The target is a PilZ domain-containing protein from Bacillales.

Target sequence: MPGRSEGHQREFFRLRLEYALCADMTIVLVKGKTMEIGSTQVLIEDIGAGGLRFLSHLKMPANDQLVLQFATELCGQALKMYGHVVRTIPWETDYYEYAVRFTMEEEQHLEINRLVNRLAIRYRQKRTATEGRFYKGDRLTFLKELAQASLSMRASEA

Starting minibinder: MKKFNKNTNWEELSQEEQHDFIIDFKEVLKEVKKLKTKKEKIKKMKKLLKKLLKKYGGLEFIAIALYFAIGLGLLPDLTNEDAEEIIKDLQ

Here is the predicted structure of the unmutated complex.
């Protein structure tokens, strides 16, 4: 890795997505060994080699103790990413924006970088619809529907 | 030599202990889901999470797991406010 004596180079290759990228998120225990409690869908707002930002209805503090897995599809390719929340930003009442720092093998960082660069090139050239789990609707409506699934189950059990 | 307490960090657990915690936590969810009422679920959750706290320590990572499970809809009767009550009881 080139030296960083010139200062910290954050945000070099973070691509803001035209449409949010839907991903399945879960907790994992160990790199290479996963123990899922379950998963939920989240909406990724930007992504780069070093991390991502996502929107969710889940309340989660910033924490480096537990690793989150994000599984999605980008440019026709299945993609799994691992990281932890480094910042929590309230977005709407009961809905949150999180910044994630990746904690992955170098090979996985390179794969993400290749896919993100490919998408960035497509954006500059022609805005061609890209293969992936992009969500084109209202972000808050999407998350409210996920939250309501839990509420609907409570009503049926009462 | 006991090294686990309320302040145990996740990385203080071995990979095997972390794995065992998740298995045990999933069992807690299964047991609690069987109950009929919200009050019974909260009471059982408090009891079972106290056992996990004694076994692994780490009130903070237990709280994270609980909030995550509720947000995933694995405990649809429970809210974040219910989780706060349960966690307060563990202190």
């Amino acid at each position: 890795m080139p030296g960083r004596s010139e200062g910290h180079q954050r945000e070099f290759f973070r691509l803001r997505l035209e449409y949010a990228l839907c991903a399945d998120m879960t907790i994992v225990l160990v790199k290479g060994k996963t123990m899922e409690i379950g998963s939920t869908q989240v909406l990724i707002e930007d992504i780069g080699a070093g991390g991502l930002r996502f929107l969710s209805h889940l309340k989660m503090p910033a924490n480096d103790q537990l690793v989150l897995q994000f599984a999605t599809e980008l440019c026709g390719q299945a993609l799994k990413m691992y990281g932890h929340v480094v910042r929590t930003i309230p977005w709407e009442t009961d809905y949150y924006e999180y910044a994630v720092r990746f904690t992955m093998e170098e090979e996985q960082h390179l794969e993400i970088n290749r896919l993100v660069n490919r998408l960035a090139i497509r954006y500059r050239q022609k805005r061609t619809a890209t293969e992936g789990r992009f969500y084109k609707g209202d972000r808050l409506t999407f998350l409210k529907e996920l939250a309501q699934a839990s509420l609907s189950m409570r009503a049926s059990e009462a | 030599m006991k090294k686990f307490n309320k302040n145990t960090n996740w990385e203080e657990l071995s990979q095997e202990e972390q794995h065992d915690f998740i298995i045990d936590f999933k069992e807690v969810l299964k047991e609690v889901k069987k109950l009929k009422t919200k009050k019974e679920k909260i009471k059982k959750m408090k009891k079972l999470l106290k056992k996990l706290l004694k076994k692994y320590g780490g009130l903070e990572f237990i709280a994270i797991a609980l909030y995550f499970a509720i947000g995933l809809g694995l405990l649809p009767d429970l809210t974040n406010e219910d989780a706060e009550e349960i966690i307060k009881d563990l202190q």

All the structures here, and all the effects on binding, come from computational prediction rather than laboratory measurement.

Relative to the starting design, L29A/G71D is predicted to weaken the association with the target. The binder's L29, in helix 1, has no steady target contact, while its G71, in helix 3, makes a backbone hydrogen bond to target H57. The variant cannot be placed on the target with confidence. Aspartate may crowd a close backbone approach, or alanine may loosen the binder's core, but we cannot separate the two.

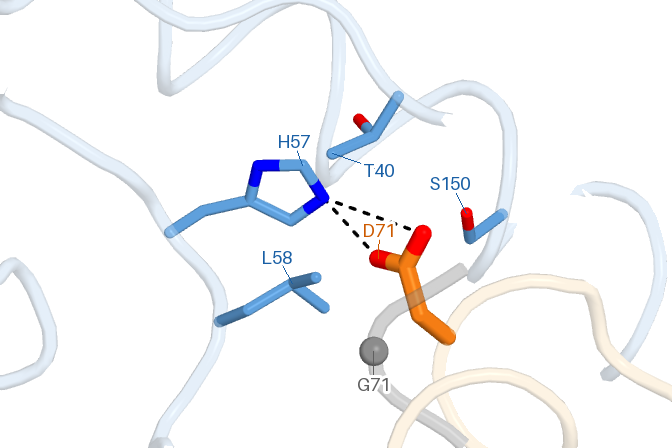
G71D near target T40, H57, L58 and S150, with the old side chain in gray, the new one in orange and target residues in blue. In every panel, a dashed line is a polar contact in that particular model; the text goes by what most predictions agree on, which may be fewer bonds.

With L72V/D77G in place, predicted binding is stronger than for the starting design. In helix 3, valine gives up leucine's contact with target I37 but still lies against G38, S39 and T40, and the binder's F68 now reaches target G38. In the following loop, an aspartate that only grazes target R154 becomes a glycine that hydrogen-bonds to target L151, backbone to backbone. A more compact side chain or a more flexible loop could be responsible. This pair becomes the current lead.

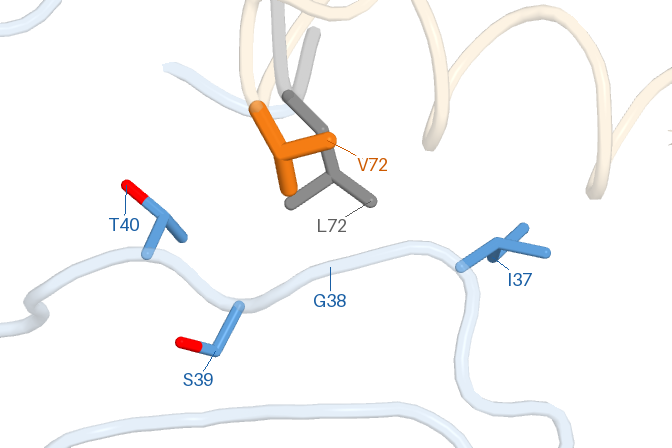
L72V beside target I37, G38, S39 and T40.

As for H19D, the binder is expected to bind about as well as before. This helix 1 histidine has no steady partner in the current lead. Aspartate forms a salt bridge with target K33, but the binder's N9 and W10 lose their hydrogen bonds to target Q65. Gain and loss may cancel, and we keep histidine.

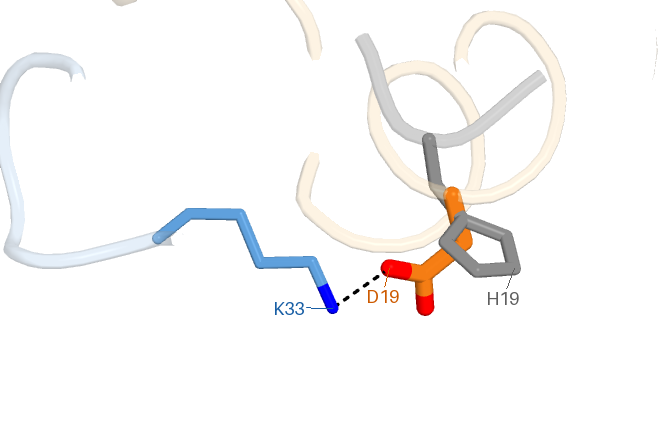
H19D and target K33.

The predicted effect of W10L/F68L is to reduce target engagement. At loop position 10, leucine still touches target L29 but loses tryptophan's packing and backbone hydrogen bond with Q65. In helix 3, F68 spreads over target T26, I27, I37, G38 and L58, whereas leucine reaches only I27 and I37. Both changes trade a broad ring for less surface, so either could account for the loss.

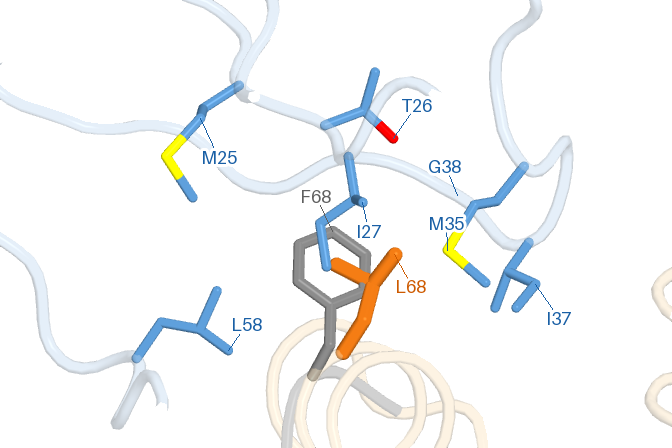
F68L among target T26, I27, I37, G38 and L58.

Compared with the current lead, H19Y leaves the modelled association essentially unchanged. Unlike histidine, tyrosine rests against target L29 and V30 and hydrogen-bonds to K33. So two quite different side chains make new contacts here without a benefit, which suggests that position 19 contributes little. Histidine stays.

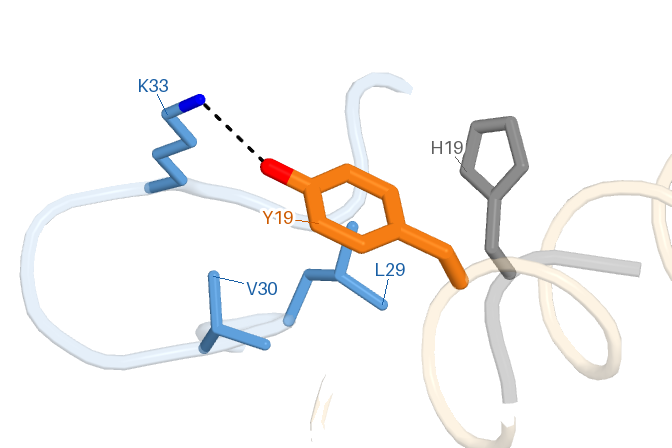
H19Y with target L29, V30 and K33.

With I64M in place, computed binding is about the same as for the current lead. The helix 3 isoleucine sits against target P61, N63 and L66. Methionine keeps P61 and L66 and lets go of N63, while the binder's T79 picks up target L151. A flexible hydrophobic chain seems to serve equally well, and we leave the lead as it is.

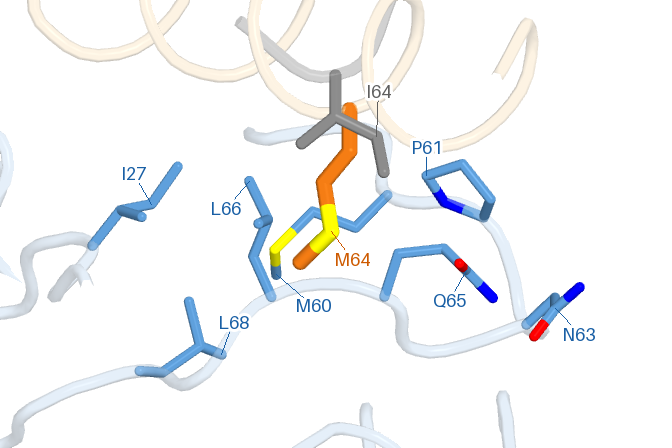
I64M near target P61, N63 and L66.

For I64T, the prediction again has the binder doing about as well as before. Threonine also holds on to target P61 and L66 and loses N63, and the binder's N9 stops packing against target Q65. Even a smaller, more polar residue is tolerated, so the N63 contact looks dispensable. Isoleucine remains.

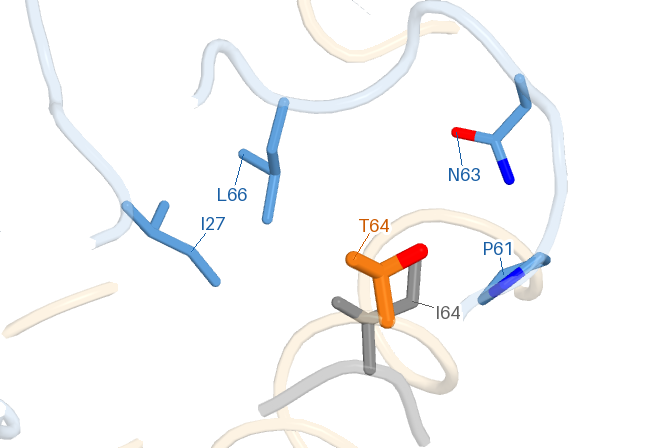
I64T near target P61, N63 and L66.

Under I22M, predicted target engagement is comparable to that of the current lead. In helix 1, isoleucine touches target L29 and M35, and the longer methionine extends to I37 as well. Meanwhile, the binder's P76 loses target M153. Either side chain appears adequate for this hydrophobic patch, and the change is not kept.

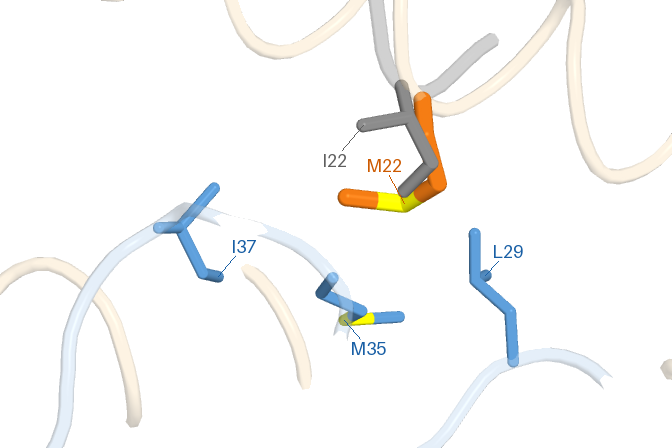
I22M with target L29, M35 and I37.

Relative to the current lead, L74K is predicted to strengthen the association. This loop residue leans on target I37 both before and after, since lysine's hydrocarbon stem can pack much as leucine does. The binder's F25 also gains contact with I37. Perhaps a charged tip suits a partly exposed site, but no new salt bridge appears and the contacts do not fully explain the gain. We carry L74K forward.

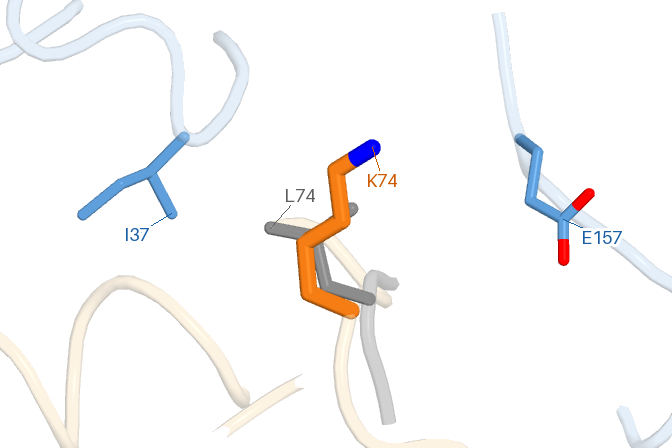
L74K with target I37 and E157.

With N80E in place, predicted binding is far weaker than for the current lead. You might expect a glutamate in helix 4 to pair with target K59, but it simply lies against that lysine, as asparagine does. Elsewhere, the binder's W10 loses packing with target Q65, and its E60 gains a hydrogen bond to target N63. These shifts hardly explain so large a drop, though an unpaired charge at the interface could be costly.

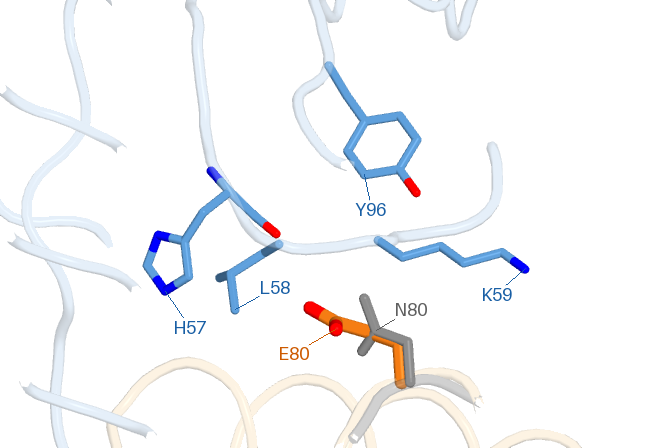
N80E near target H57, L58, K59 and Y96.

As for F61Y, the binder ends up with much the same predicted binding. The helix 3 phenylalanine rests on target L66, which tyrosine only brushes. The binder's G77 regains a backbone hydrogen bond to target L151, while its N80 loses target K59. The added hydroxyl finds no target partner, and we keep phenylalanine.

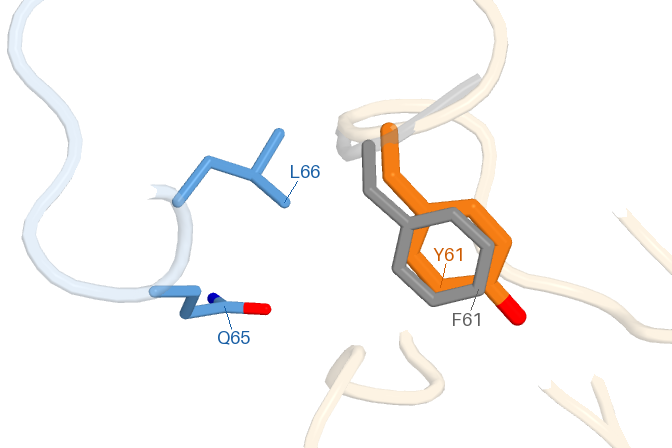
F61Y beside target Q65 and L66.

The modelled effect of I22L/V72H is a large reduction in target engagement. In the current lead, I22 touches target L29 and M35, and V72 lies against target G38, S39 and T40. The variant has no reliable bound arrangement, so we have no new contacts to read. Since position 22 tolerates methionine, the bulky, polar histidine is the likelier cause, although this pair does not isolate it.

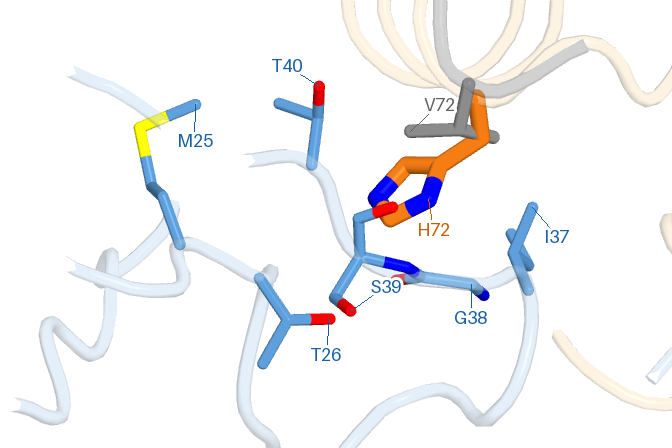
V72H, laid onto the earlier design's pose, near target I37, G38, S39 and T40.

Against the current lead, V72F is predicted to weaken the association. Phenylalanine keeps valine's partners and adds target I37 and L58. But look at its neighbor: the binder's F68 loses target T26, I37 and G38, and instead meets target M60 and L68. A large ring at 72 seems to push F68 out of its seat, so extra contacts at one position can cost the interface as a whole.

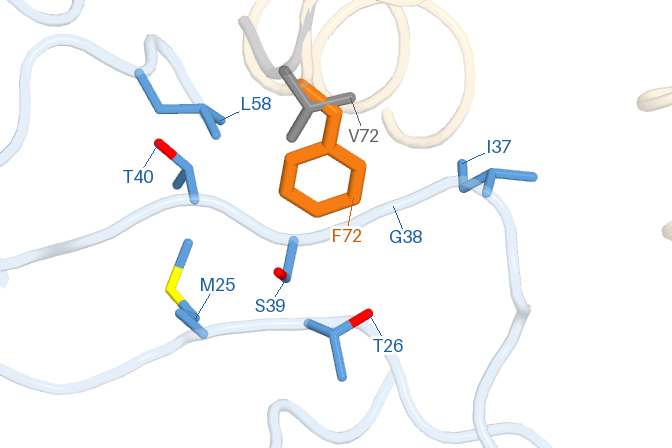
V72F among target I37, G38, S39, T40 and L58.

With F68V in place, computed binding is far weaker than for the current lead. Valine retains target I27 and I37 but cannot reach T26 or G38. Farther away, the binder's N9 and E60 lose hydrogen bonds to target Q65, and its I22 loses target L29, despite some new hydrogen bonds elsewhere. This time the change at 68 stands alone, and it suggests that the ring anchors the surrounding interface.

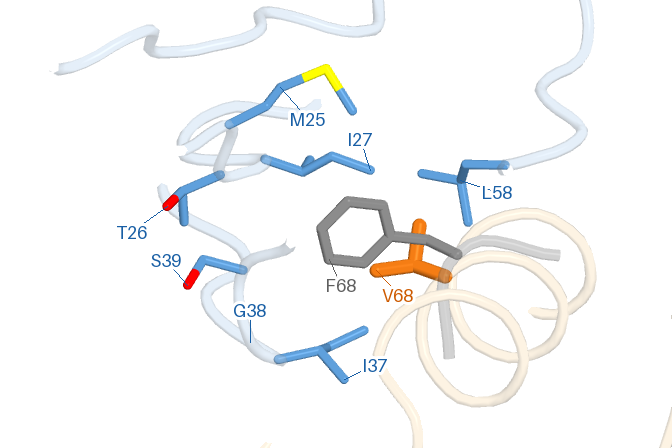
F68V among target T26, I27, I37 and G38.

As for Y67S, the binder is expected to bind worse. The helix 3 tyrosine lies along target K59, whereas serine makes only glancing contact with L58 and K59. An aromatic face is a good partner for lysine's long side chain, and serine probably leaves it uncovered. A new contact between the binder's F68 and target M25 does not make up the difference.

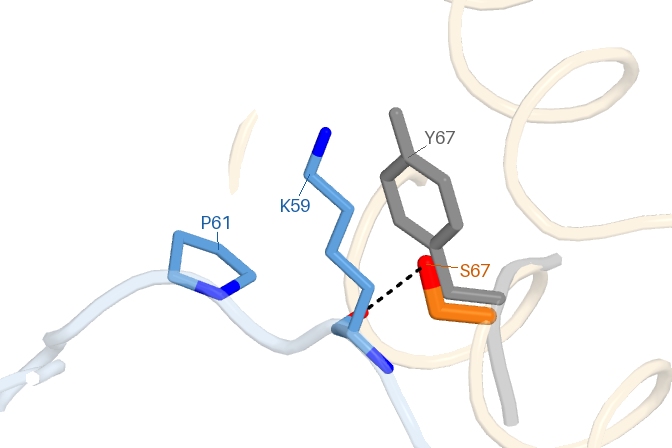
Y67S beside target K59 and P61.

The predicted effect of A65I is a large improvement in target engagement. This helix 3 alanine has no steady target contact, but isoleucine reaches target L66, plausibly filling a gap with hydrophobic surface. The binder's G77 also recovers its backbone hydrogen bond to target L151. The gain comes even though the binder's F25 loses target I37 and its K26 loses a salt bridge with target E36. A65I joins the current lead.

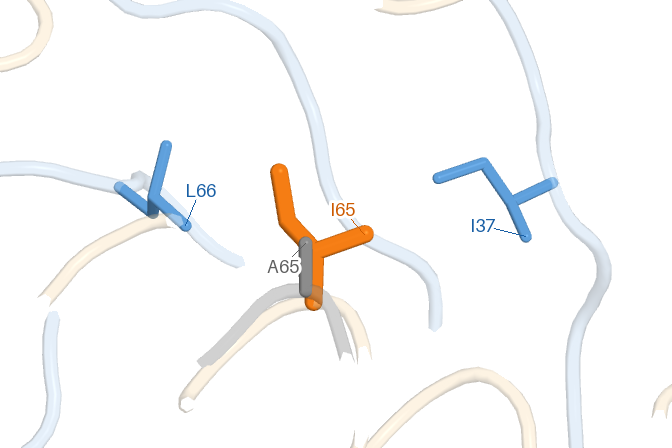
A65I with target I37 and L66.

Relative to the current lead, N9K strengthens the predicted association. The loop asparagine both touches and hydrogen-bonds to target Q65, and lysine keeps only the packing. Elsewhere, the binder's K26 restores its salt bridge with target E36. That may contribute, but the local contacts do not explain the improvement. We keep N9K.

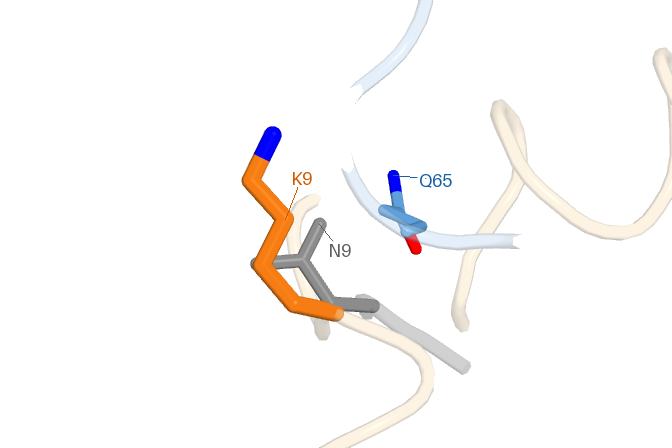
N9K and target Q65.

With F68Y in place, modelled binding is about the same as for the current lead. Tyrosine preserves the ring's contacts with target T26, I27, I37, G38 and L58, and adds hydrogen bonds to T26 and to the backbone of I27 and G38. These may only repay the cost of taking a hydroxyl out of water. The ring seems to be what matters, and phenylalanine stays.

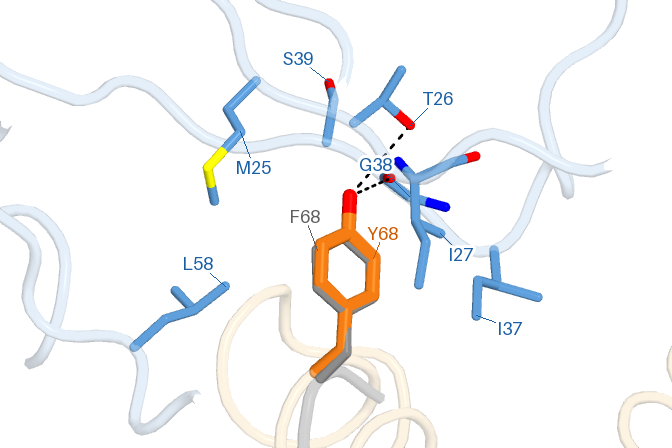
F68Y among target T26, I27, I37, G38 and L58.

The best design overall therefore carries N9K, A65I, L72V, L74K and D77G. It is predicted to bind far better than the starting design, with a confidently modelled interface.

Final minibinder: MKKFNKNTKWEELSQEEQHDFIIDFKEVLKEVKKLKTKKEKIKKMKKLLKKLLKKYGGLEFIAIILYFAIGVGKLPGLTNEDAEEIIKDLQ

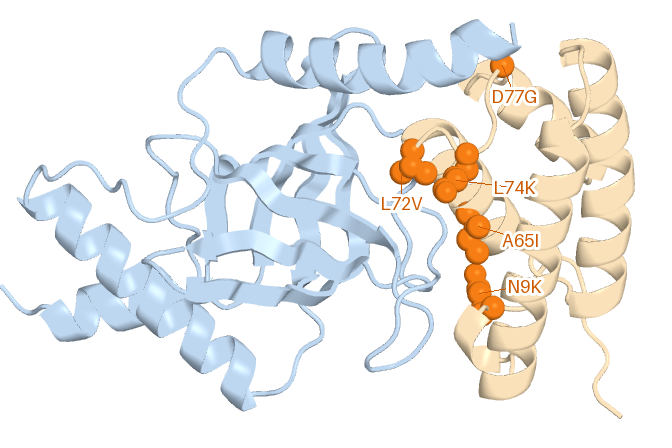
The final complex, with the target in pale blue, the binder in pale orange and the side chains that differ from the start as orange spheres.

So what does this target want from a binder? The predictions favor an interface built around helix 3. They call for an aromatic ring at binder position 68, either phenylalanine or tyrosine, over target T26, I27, I37, G38 and L58. Next to it, they favor compact valine at 72 against target G38, S39 and T40, tyrosine at 67 along target K59, and hydrophobic isoleucine at 65 against target M35 and L66.

Around that core, the predictions favor lysine at binder positions 9 and 74 and neutral asparagine at 80. The binder's W10, G71 and G77 are sensible to retain, although none is tested alone. Its positions 19, 22, 61 and 64 tolerate the individual changes tried, without a predicted benefit.

The things to avoid, on these predictions, are a smaller, nonaromatic side chain at 67 or 68, a bulky ring at 72 and glutamate at 80. Nor does a new hydrogen bond or salt bridge guarantee a gain. The largest predicted improvement comes from extending a hydrophobic side chain to target L66 while leaving the aromatic anchor in place.